The target is an antibiotic biosynthesis monooxygenase from the PVC group.

Target sequence: MICVIATIEVAAGRRDELLALFRNLVPKVRAEDGCIEYAPLIDAPGGLAAQAPPNENSLVILEKWESLDALKAHLKTIHMAEYFEQAEQLRLSMELRILRPALE

Starting binder, a nanobody numbered sequentially along its chain: QVQLQESGGGLVQPGGSLRLSCAASGSGFRPFIMGWYRQTPGNQRELVATINIDGSTKYADSLKGRFTISRENAENTVYLQMNSLKPEDTAIYYCKYLVLSNDLEYQHYWGQGTQVTVSS

Structure prediction before any mutation:
């Protein structure tokens, strides 16, 4: 099982446009073989001192895949290519973390 | 590195036909989406047609079946067959590729453009 955290820097004021693309994309990704979880996330008002300052131009995708091969197959799908084409002007940058459970 | 080169533009009479082609050079890439866009002076580039790696296509509504996009995967080449050309089709035509690299990174590439002029 592989966990992925994708943090997207979004063009200022355009996060709702990017979320609209994810509304169409998410069901397709969740139907992929080996997809355990795929969830776009934004900051919630936590009220805790340790919480980093909210960023209105940030979007986090929380993902879980059965394997690294499943993650790689995901990136090769037509719906991901269509998403990258549609999101070109909305995404300024992305940082990807690929993680595995540390405690068994 | 991917480099795109358009060809097949030129001057044609109304009602005529042209076939544009765009070839990609380079290695270590896989064209996923190939497409054509056009631009008139003072306007934004507009979609003409796209074709996905599975052969599925999308066309701008205004073209109403006058243009046909196709691709040749062995040559990493996209074509635009333009029939029943009208003066309003006069524009610079650009090809655009969405490429998946061997390292699984999506990258966008644009051609330099080819002029199409429809005039009597």
């Amino acid at each position: 099982m592989i966990c992925v955290i994708a943090t997207i820097e979004v063009a200022a004021g355009r996060r709702d446009e990017l979320l609209a693309l994810f509304r169409n994309l998410v069901p397709k990704v969740r139907a992929e073989d080996g997809c355990i979880e795929y969830a776009p996330l934004i900051d919630a008002p936590g009220g805790l001192a340790a919480q980093a300052p909210p960023n209105e131009n940030s979007l986090v995708i929380l993902e879980k895949w059965e394997s690294l091969d499943a993650l790689k197959a995901h990136l090769k799908t037509i719906h991901m290519a269509e998403y990258f084409e549609q999101a070109e002007q909305l995404r300024l940058s992305m940082e990807l973390r690929i993680l595995r459970p540390a405690l068994e | 590195q991917v480099q795109l080169q358009e060809s097949g533009g030129g001057l044609v009479q109304p009602g005529g036909s042209l076939r544009l082609s765009c070839a990609a050079s380079g290695s270590g890439f896989r064209p996923f989406i190939m497409g054509w866009y056009r631009q008139t002076p003072g306007n934004q580039r507009e979609l003409v047609a796209t074709i996905n790696i599975d052969g599925s296509t999308k066309y701008a509504d205004s073209l109403k079946g006058r243009f046909t996009i196709s691709r040749e995967n062995a040559e990493n080449t996209v074509y635009l067959q333009m029939n029943s050309l009208k003066p309003e089709d006069t524009a610079i035509y650009y090809c655009k590729y969405l490429v998946l690299s061997n390292d699984l990174e999506y990258q966008h590439y644009w051609g330099q453009g080819t002029q199409v002029t429809v005039s009597s």

All structures and binding effects described here are computed predictions, and none has been measured.

## Mutant 1: position 96

Under the mutation of lysine 96 to glycine, the binder's predicted affinity moves downward. Lys96, in the binder's CDR3 loop, forms salt bridges with Glu85 and Glu88 on a target helix. Glycine has no side chain and makes no lasting contact, so the likely cost is the loss of a positive partner for this acidic patch. The starting design remains the incumbent, the best so far and the parent of the next mutant.

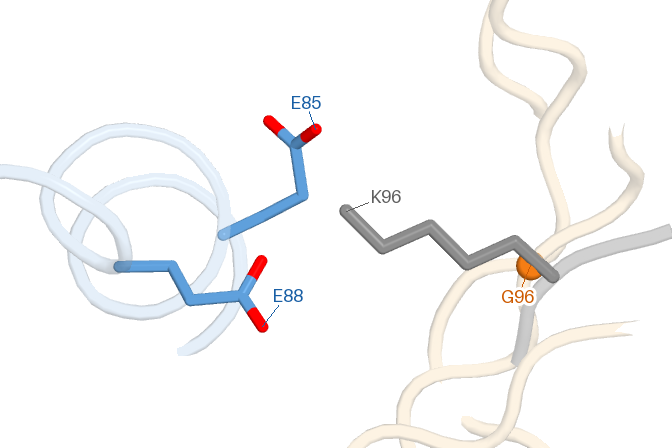
Lysine 96 to glycine beside target Glu85 and Glu88, with the old side chain in gray, the new residue in orange and target residues in blue. These views use one predicted model apiece and draw its polar contacts as dashes; the discussion ignores those that don't recur across predictions.

## Mutant 2: position 108

It is through histidine 108 to asparagine that the binder is modified, and its predicted affinity falls. His108 in CDR3 hydrogen-bonds to target Glu85 and rests against Glu88. Asparagine keeps only the Glu88 contact. Although it can donate hydrogen bonds, it is smaller than histidine and may lack the reach or surface this spot needs. The incumbent stays.

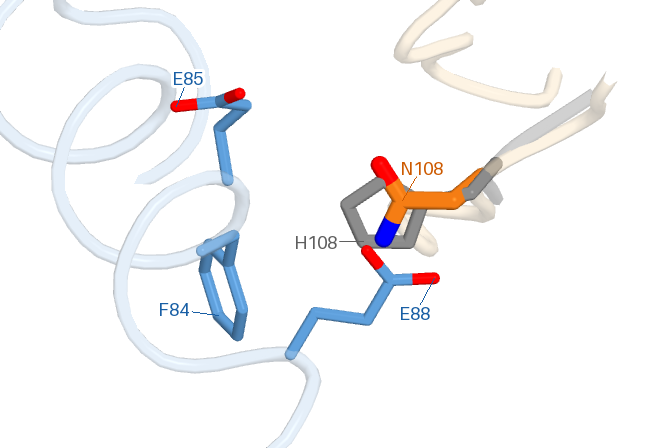
Histidine 108 to asparagine, with target Phe84, Glu85 and Glu88.

## Mutant 3: position 33

If isoleucine 33 to glutamate is engineered into the binder, the target is predicted to find it a far looser partner. Ile33 in CDR1 lies across target Ala81, Glu82 and Glu85. Glutamate touches only Glu85, bringing like charges together, while binder Leu98 and Leu104 lose contact with target Glu85 and Lys76, respectively. Repulsion and poorer packing probably both contribute, and the mutation is dropped.

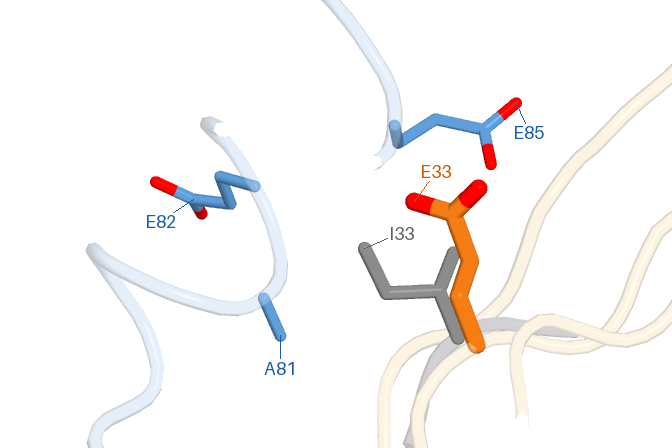
Isoleucine 33 to glutamate, with target Ala81, Glu82 and Glu85.

## Mutant 4: positions 102 and 108

Under asparagine 102 to glutamate and histidine 108 to phenylalanine, both in CDR3, the modelled affinity moves upward. Position 102 has no stable contact with the target before or after. Phe108 gives up histidine's hydrogen bond and lies against target Glu85 and Glu88, and binder Lys96 loses its salt bridge to Glu85.

Glutamate has a short hydrocarbon stem that a ring can cover, which may outweigh those polar losses. The mutations arrive together, however, so neither can claim the gain. Both enter the new incumbent.

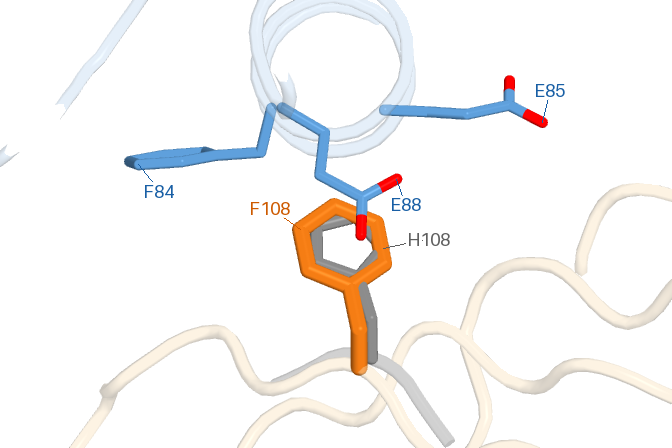
Histidine 108 to phenylalanine, with target Phe84, Glu85 and Glu88.

## Mutant 5: positions 33, 50 and 104

The binder is modified through isoleucine 33 to leucine, threonine 50 to tyrosine and leucine 104 to lysine, and its computed affinity falls steeply. Leu33 retains only target Glu85. In CDR2, Tyr50 presses against target Glu82 and Glu85, where threonine merely grazes Glu85.

In CDR3, Leu104 sits against target Lys72, Leu75 and Lys76, and lysine loses that whole patch, plausibly because it brings positive charge toward other lysines. Contacts gained elsewhere, including a hydrogen bond from binder Tyr37 to target Glu85, do not compensate. The blame cannot be apportioned, and the incumbent stands.

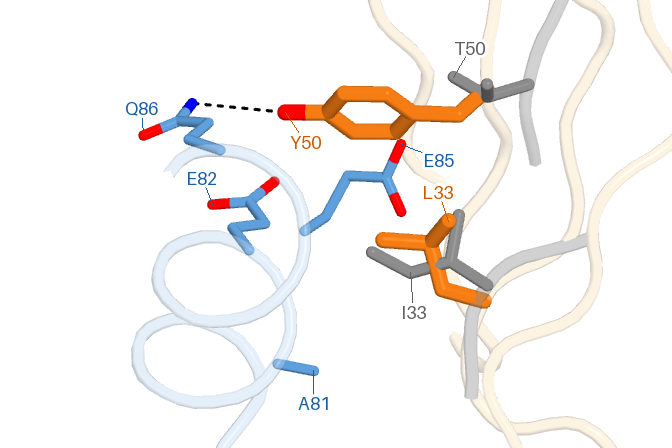
Isoleucine 33 to leucine and threonine 50 to tyrosine, with target Ala81, Glu82, Glu85 and Gln86.

## Mutant 6: position 57

If threonine 57 to alanine is introduced, the target is expected to find the binder an essentially unchanged partner. Neither side chain at this CDR2 position engages the target consistently, so trimming it presumably removes little that binding depends on. The incumbent keeps its threonine.

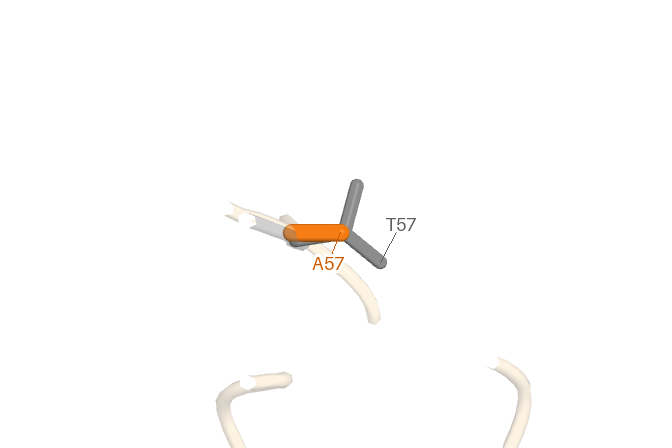
Threonine 57 to alanine, with no target residue near enough to draw.

## Mutant 7: positions 54, 57 and 101

Under aspartate 54 to glycine, threonine 57 to alanine and serine 101 to threonine, the predicted affinity moves upward. Asp54 in CDR2 leans on target Ile78, which glycine only brushes. Position 57 and CDR3 position 101 make no persistent target contact in either form.

Removing a charge from beside a hydrophobic residue could help, but the contacts do not establish a cause. Ala57 is about neutral alone, and the other mutations are not separated. All three pass into the new incumbent.

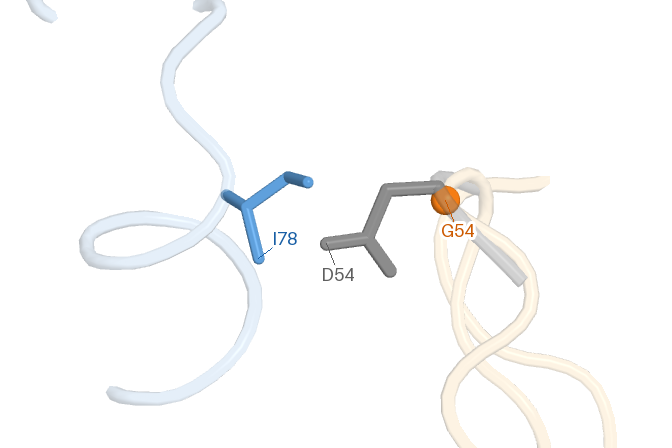
Aspartate 54 to glycine, with target Ile78.

## Mutant 8: positions 52 and 100

It is through asparagine 52 to leucine and leucine 100 to asparagine that the binder is modified, and its predicted affinity falls sharply. Asn52 in CDR2 hydrogen-bonds to target Glu82, which leucine can only touch. In CDR3, Asn100 trades leucine's packing against target Lys76 for a hydrogen bond to the Leu75 backbone. Binder Leu98 also loses target Phe84. Either swap of polar and nonpolar character could be responsible, and neither is kept.

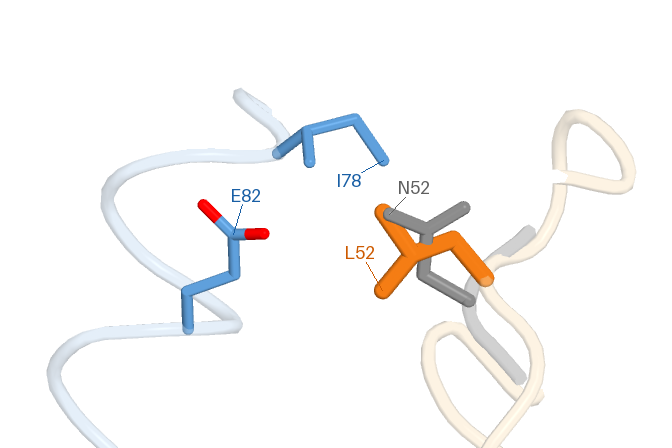
Asparagine 52 to leucine, with target Ile78 and Glu82.

## Mutant 9: position 100

If leucine 100 to glutamate is engineered in, the target is predicted to find the binder a much looser partner. Leu100 rests on target Lys76, so an opposite charge might seem attractive. The mutant cannot be placed reliably on the target, however, leaving no trustworthy contacts to explain the drop. The incumbent retains leucine.

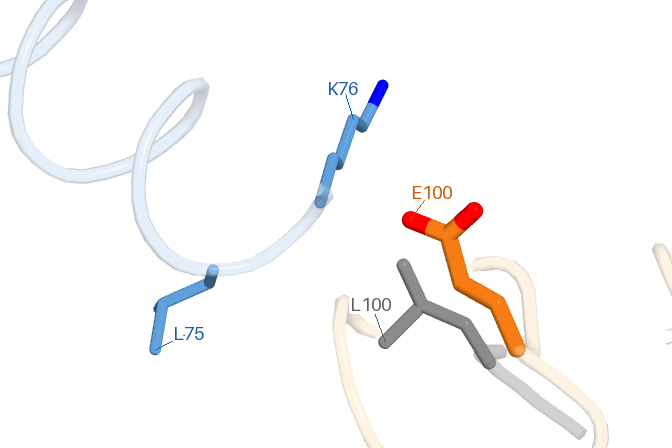
Leucine 100 to glutamate, with target Leu75 and Lys76.

## Mutant 10: position 54

Under glycine 54 to valine, the computed affinity hardly moves. Valine adds hydrophobic packing against target Ile78, but binder Asn52 loses its hydrogen bond to target Glu82. The gain and the loss may cancel, which is a reason to inspect a mutation's neighbors too. Gly54 stays.

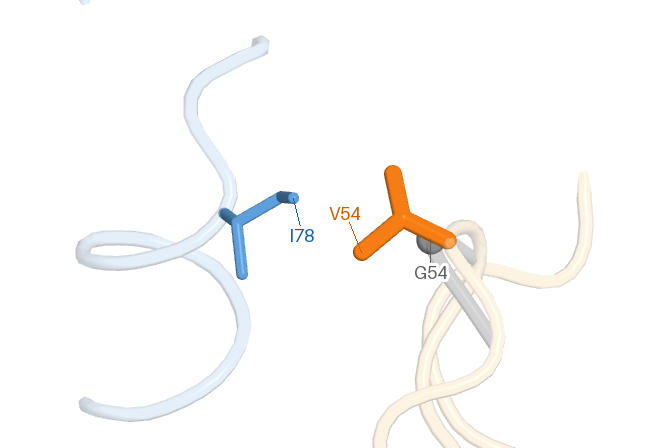
Glycine 54 to valine, with target Ile78.

## Mutant 11: positions 54 and 108

The binder is modified through glycine 54 to leucine and phenylalanine 108 to histidine, and its modelled affinity falls. Binder Leu54 and Phe32 settle against target Ile78. Target Glu85 regains hydrogen bonds from binder His108 and Tyr37 and the salt bridge from Lys96, while binder Leu98 loses target Phe84.

A richer polar network is therefore no guarantee of improvement. The result fits a preference for phenylalanine at 108, though Leu54 may share the blame. The incumbent is unchanged.

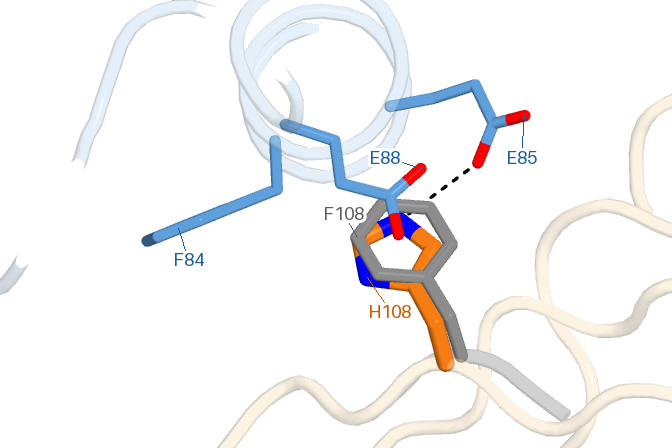
Phenylalanine 108 to histidine, with target Phe84, Glu85 and Glu88.

## Mutant 12: position 98

If leucine 98 to valine is built into the binder, the target is expected to find it a far looser partner. Leu98 in CDR3 spans target Ala81, Phe84 and Glu85, whereas the shorter valine reaches only Glu85. Binder Tyr37 and Lys96 recover their polar contacts with that glutamate without rescuing the mutant. Both side chains are hydrophobic, so reach and shape seem to be what matter. Leu98 is retained.

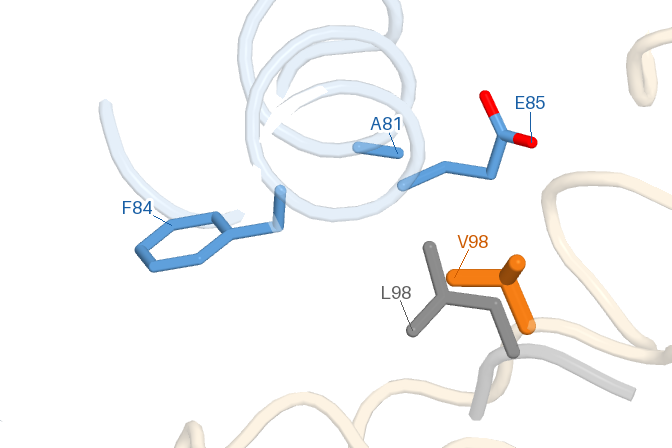
Leucine 98 to valine, with target Ala81, Phe84 and Glu85.

## Mutant 13: position 32

Under phenylalanine 32 to methionine, the predicted affinity moves upward. Phe32 in CDR1 touches target Lys76 and Ala81, and methionine keeps only Ala81. The gain belongs to this lone mutation, yet the contacts do not explain it. A flexible chain may simply fit more comfortably than a rigid ring. This mutant becomes the incumbent.

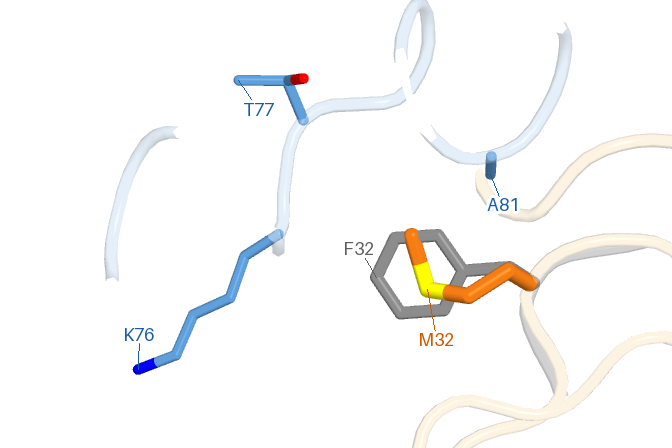
Phenylalanine 32 to methionine, with target Lys76, Thr77 and Ala81.

## Mutant 14: positions 33, 104 and 108

It is through isoleucine 33 to valine, leucine 104 to glycine and phenylalanine 108 to valine that the binder is modified, and its computed affinity falls a long way. Val33 holds only target Glu85, Gly104 just skims target Leu75, and Val108 scarcely reaches target Glu88.

Among other shifts, binder Ile53 and Leu98 lose target Ile78 and Ala81, respectively, and binder Arg30 nears the like-charged target Lys76. Shrinking several side chains at once probably strips away too much packing. None is carried forward.

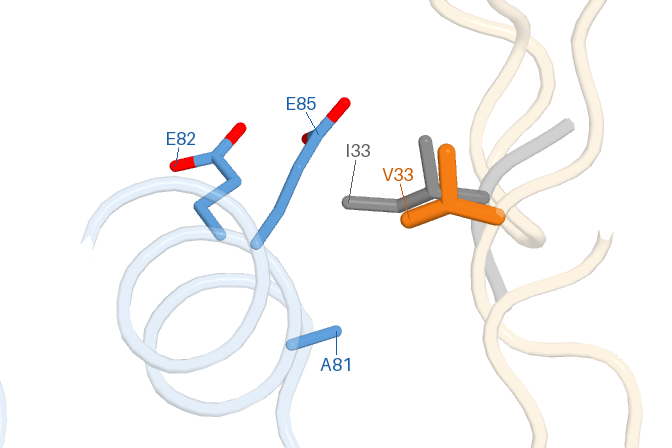
Isoleucine 33 to valine, with target Ala81, Glu82 and Glu85.

## Mutant 15: position 100

If leucine 100 to glutamate is engineered into the incumbent that now carries Met32, the target is predicted to find it a looser partner. Like leucine, Glu100 lies against target Lys76, but no salt bridge forms. Binder Arg30 gains a hydrogen bond to that lysine's backbone. Glutamate may be paying to shed water without gaining a charge pair in return. Leu100 stays.

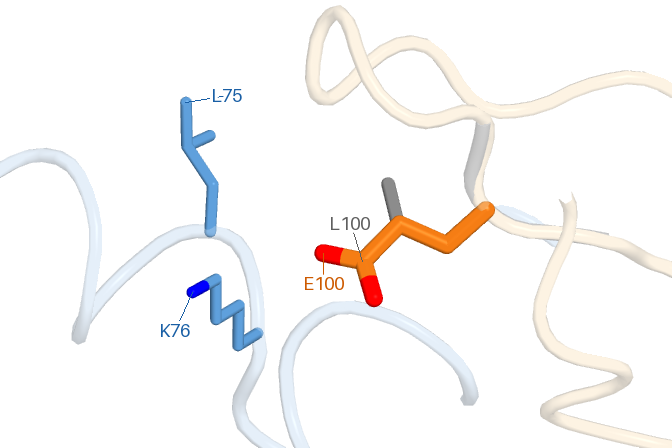
Leucine 100 to glutamate, beside target Leu75 and Lys76.

## Mutant 16: positions 96 and 108

Under lysine 96 to glutamate and phenylalanine 108 to leucine, the modelled affinity moves downward. Reversing the charge at 96 removes the salt bridge to target Glu88 and sets an acid against Glu85. Leu108 keeps target Glu88 but loses Glu85. Repulsion and reduced coverage are both plausible causes, and the pair is discarded.

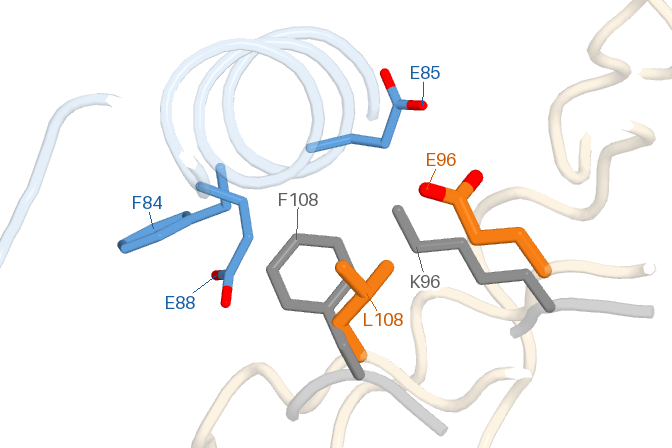
Phenylalanine 108 to leucine and lysine 96 to glutamate, with target Phe84, Glu85 and Glu88.

## Mutant 17: positions 32 and 50

The binder is modified through methionine 32 to histidine and threonine 50 to tyrosine, and its predicted affinity falls sharply. His32 still touches target Ala81. Tyr50 reaches well beyond threonine, meeting target Glu82 and Glu85 and hydrogen-bonding to Gln86, while binder Tyr37 and Lys96 regain polar contacts with Glu85.

These added contacts do not account for the loss. Both mutants containing Tyr50 fare badly, which suggests crowding, but it is never tested alone. The incumbent holds.

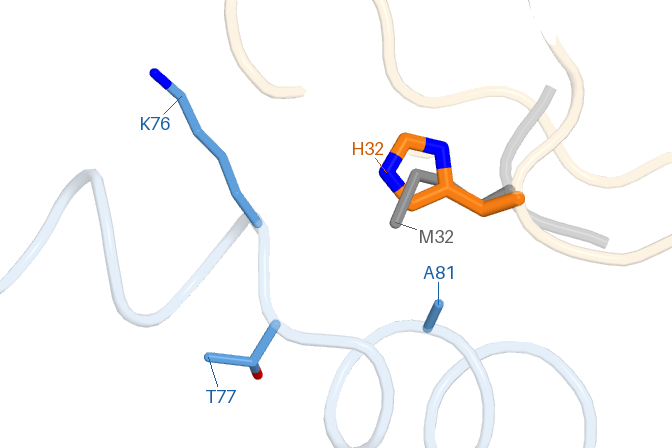
Methionine 32 to histidine, with target Lys76, Thr77 and Ala81.

## Mutant 18: position 33

If isoleucine 33 to methionine is introduced, the target is expected to find the binder much the same partner. Methionine covers target Ala81, Glu82 and Glu85 just as isoleucine does, suggesting that another hydrophobic shape is acceptable when it preserves that footprint. Ile33 remains in the incumbent.

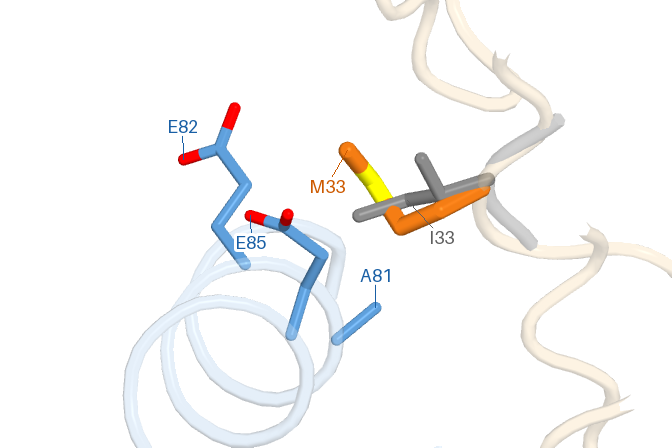
Isoleucine 33 to methionine, with target Ala81, Glu82 and Glu85.

## Mutant 19: position 33

Under isoleucine 33 to lysine, the computed affinity moves downward. Lysine forms a salt bridge with target Glu85 but abandons Ala81 and Glu82. Binder Leu98 also loses target Phe84, and binder Arg30 approaches the positive target Lys76. A complementary charge does less harm here than glutamate, yet apparently cannot replace broad packing. The mutation is not kept.

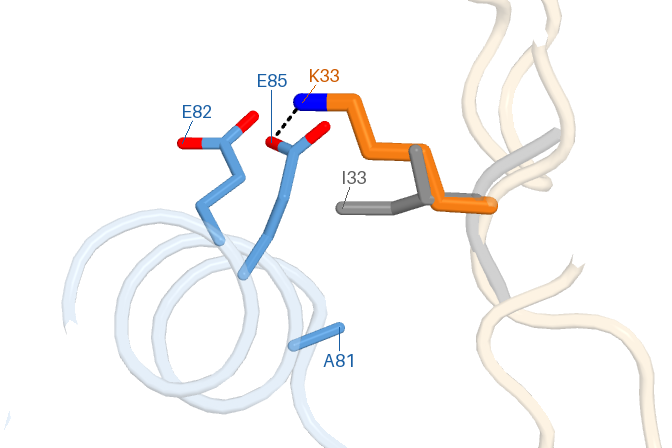
Isoleucine 33 to lysine, with target Ala81, Glu82 and Glu85.

## The final design

The best design overall is mutant 13. It carries phenylalanine 32 to methionine, aspartate 54 to glycine, threonine 57 to alanine, serine 101 to threonine, asparagine 102 to glutamate and histidine 108 to phenylalanine. It is predicted to bind far better than the starting nanobody, and its interface is modelled with confidence.

Final sequence: QVQLQESGGGLVQPGGSLRLSCAASGSGFRPMIMGWYRQTPGNQRELVATINIGGSAKYADSLKGRFTISRENAENTVYLQMNSLKPEDTAIYYCKYLVLTEDLEYQFYWGQGTQVTVSS

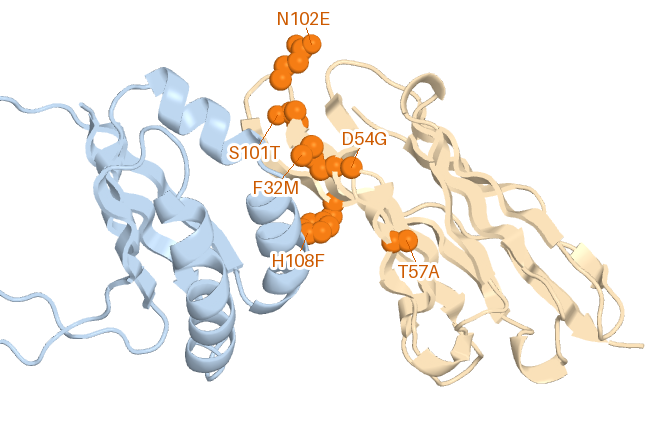
The whole final complex, with the target pale blue, the binder pale orange and side chains that differ from the start as orange spheres.

## What this target wants

The predictions favor broad hydrophobic coverage of the target's helical surface, despite its many charges. On the binder, that means leucine at 98 to reach target Ala81 and Phe84, and isoleucine or methionine at 33 to span target Ala81, Glu82 and Glu85. Methionine is preferred to phenylalanine at 32, and leucine to glutamate at 100. Leu104 and Phe108 also appear favored, though that evidence comes from combined mutations.

A few polar contacts accompany this packing. Binder Lys96 pairs with target Glu88, and binder Asn52 hydrogen-bonds to target Glu82. Binder Tyr106 bonds to the backbone of target Leu75 and lies against Ala81 and Phe84, while binder Ile53 covers target Ile78, but neither position is varied.

The predictions argue against acids at binder positions 33 and 100, lysine at 33, and removing the positive charge at 96. They also disfavor shortening the main packing side chains and, less certainly, tyrosine at 50. An extra hydrogen bond or salt bridge is generally a poor trade here when it costs existing packing.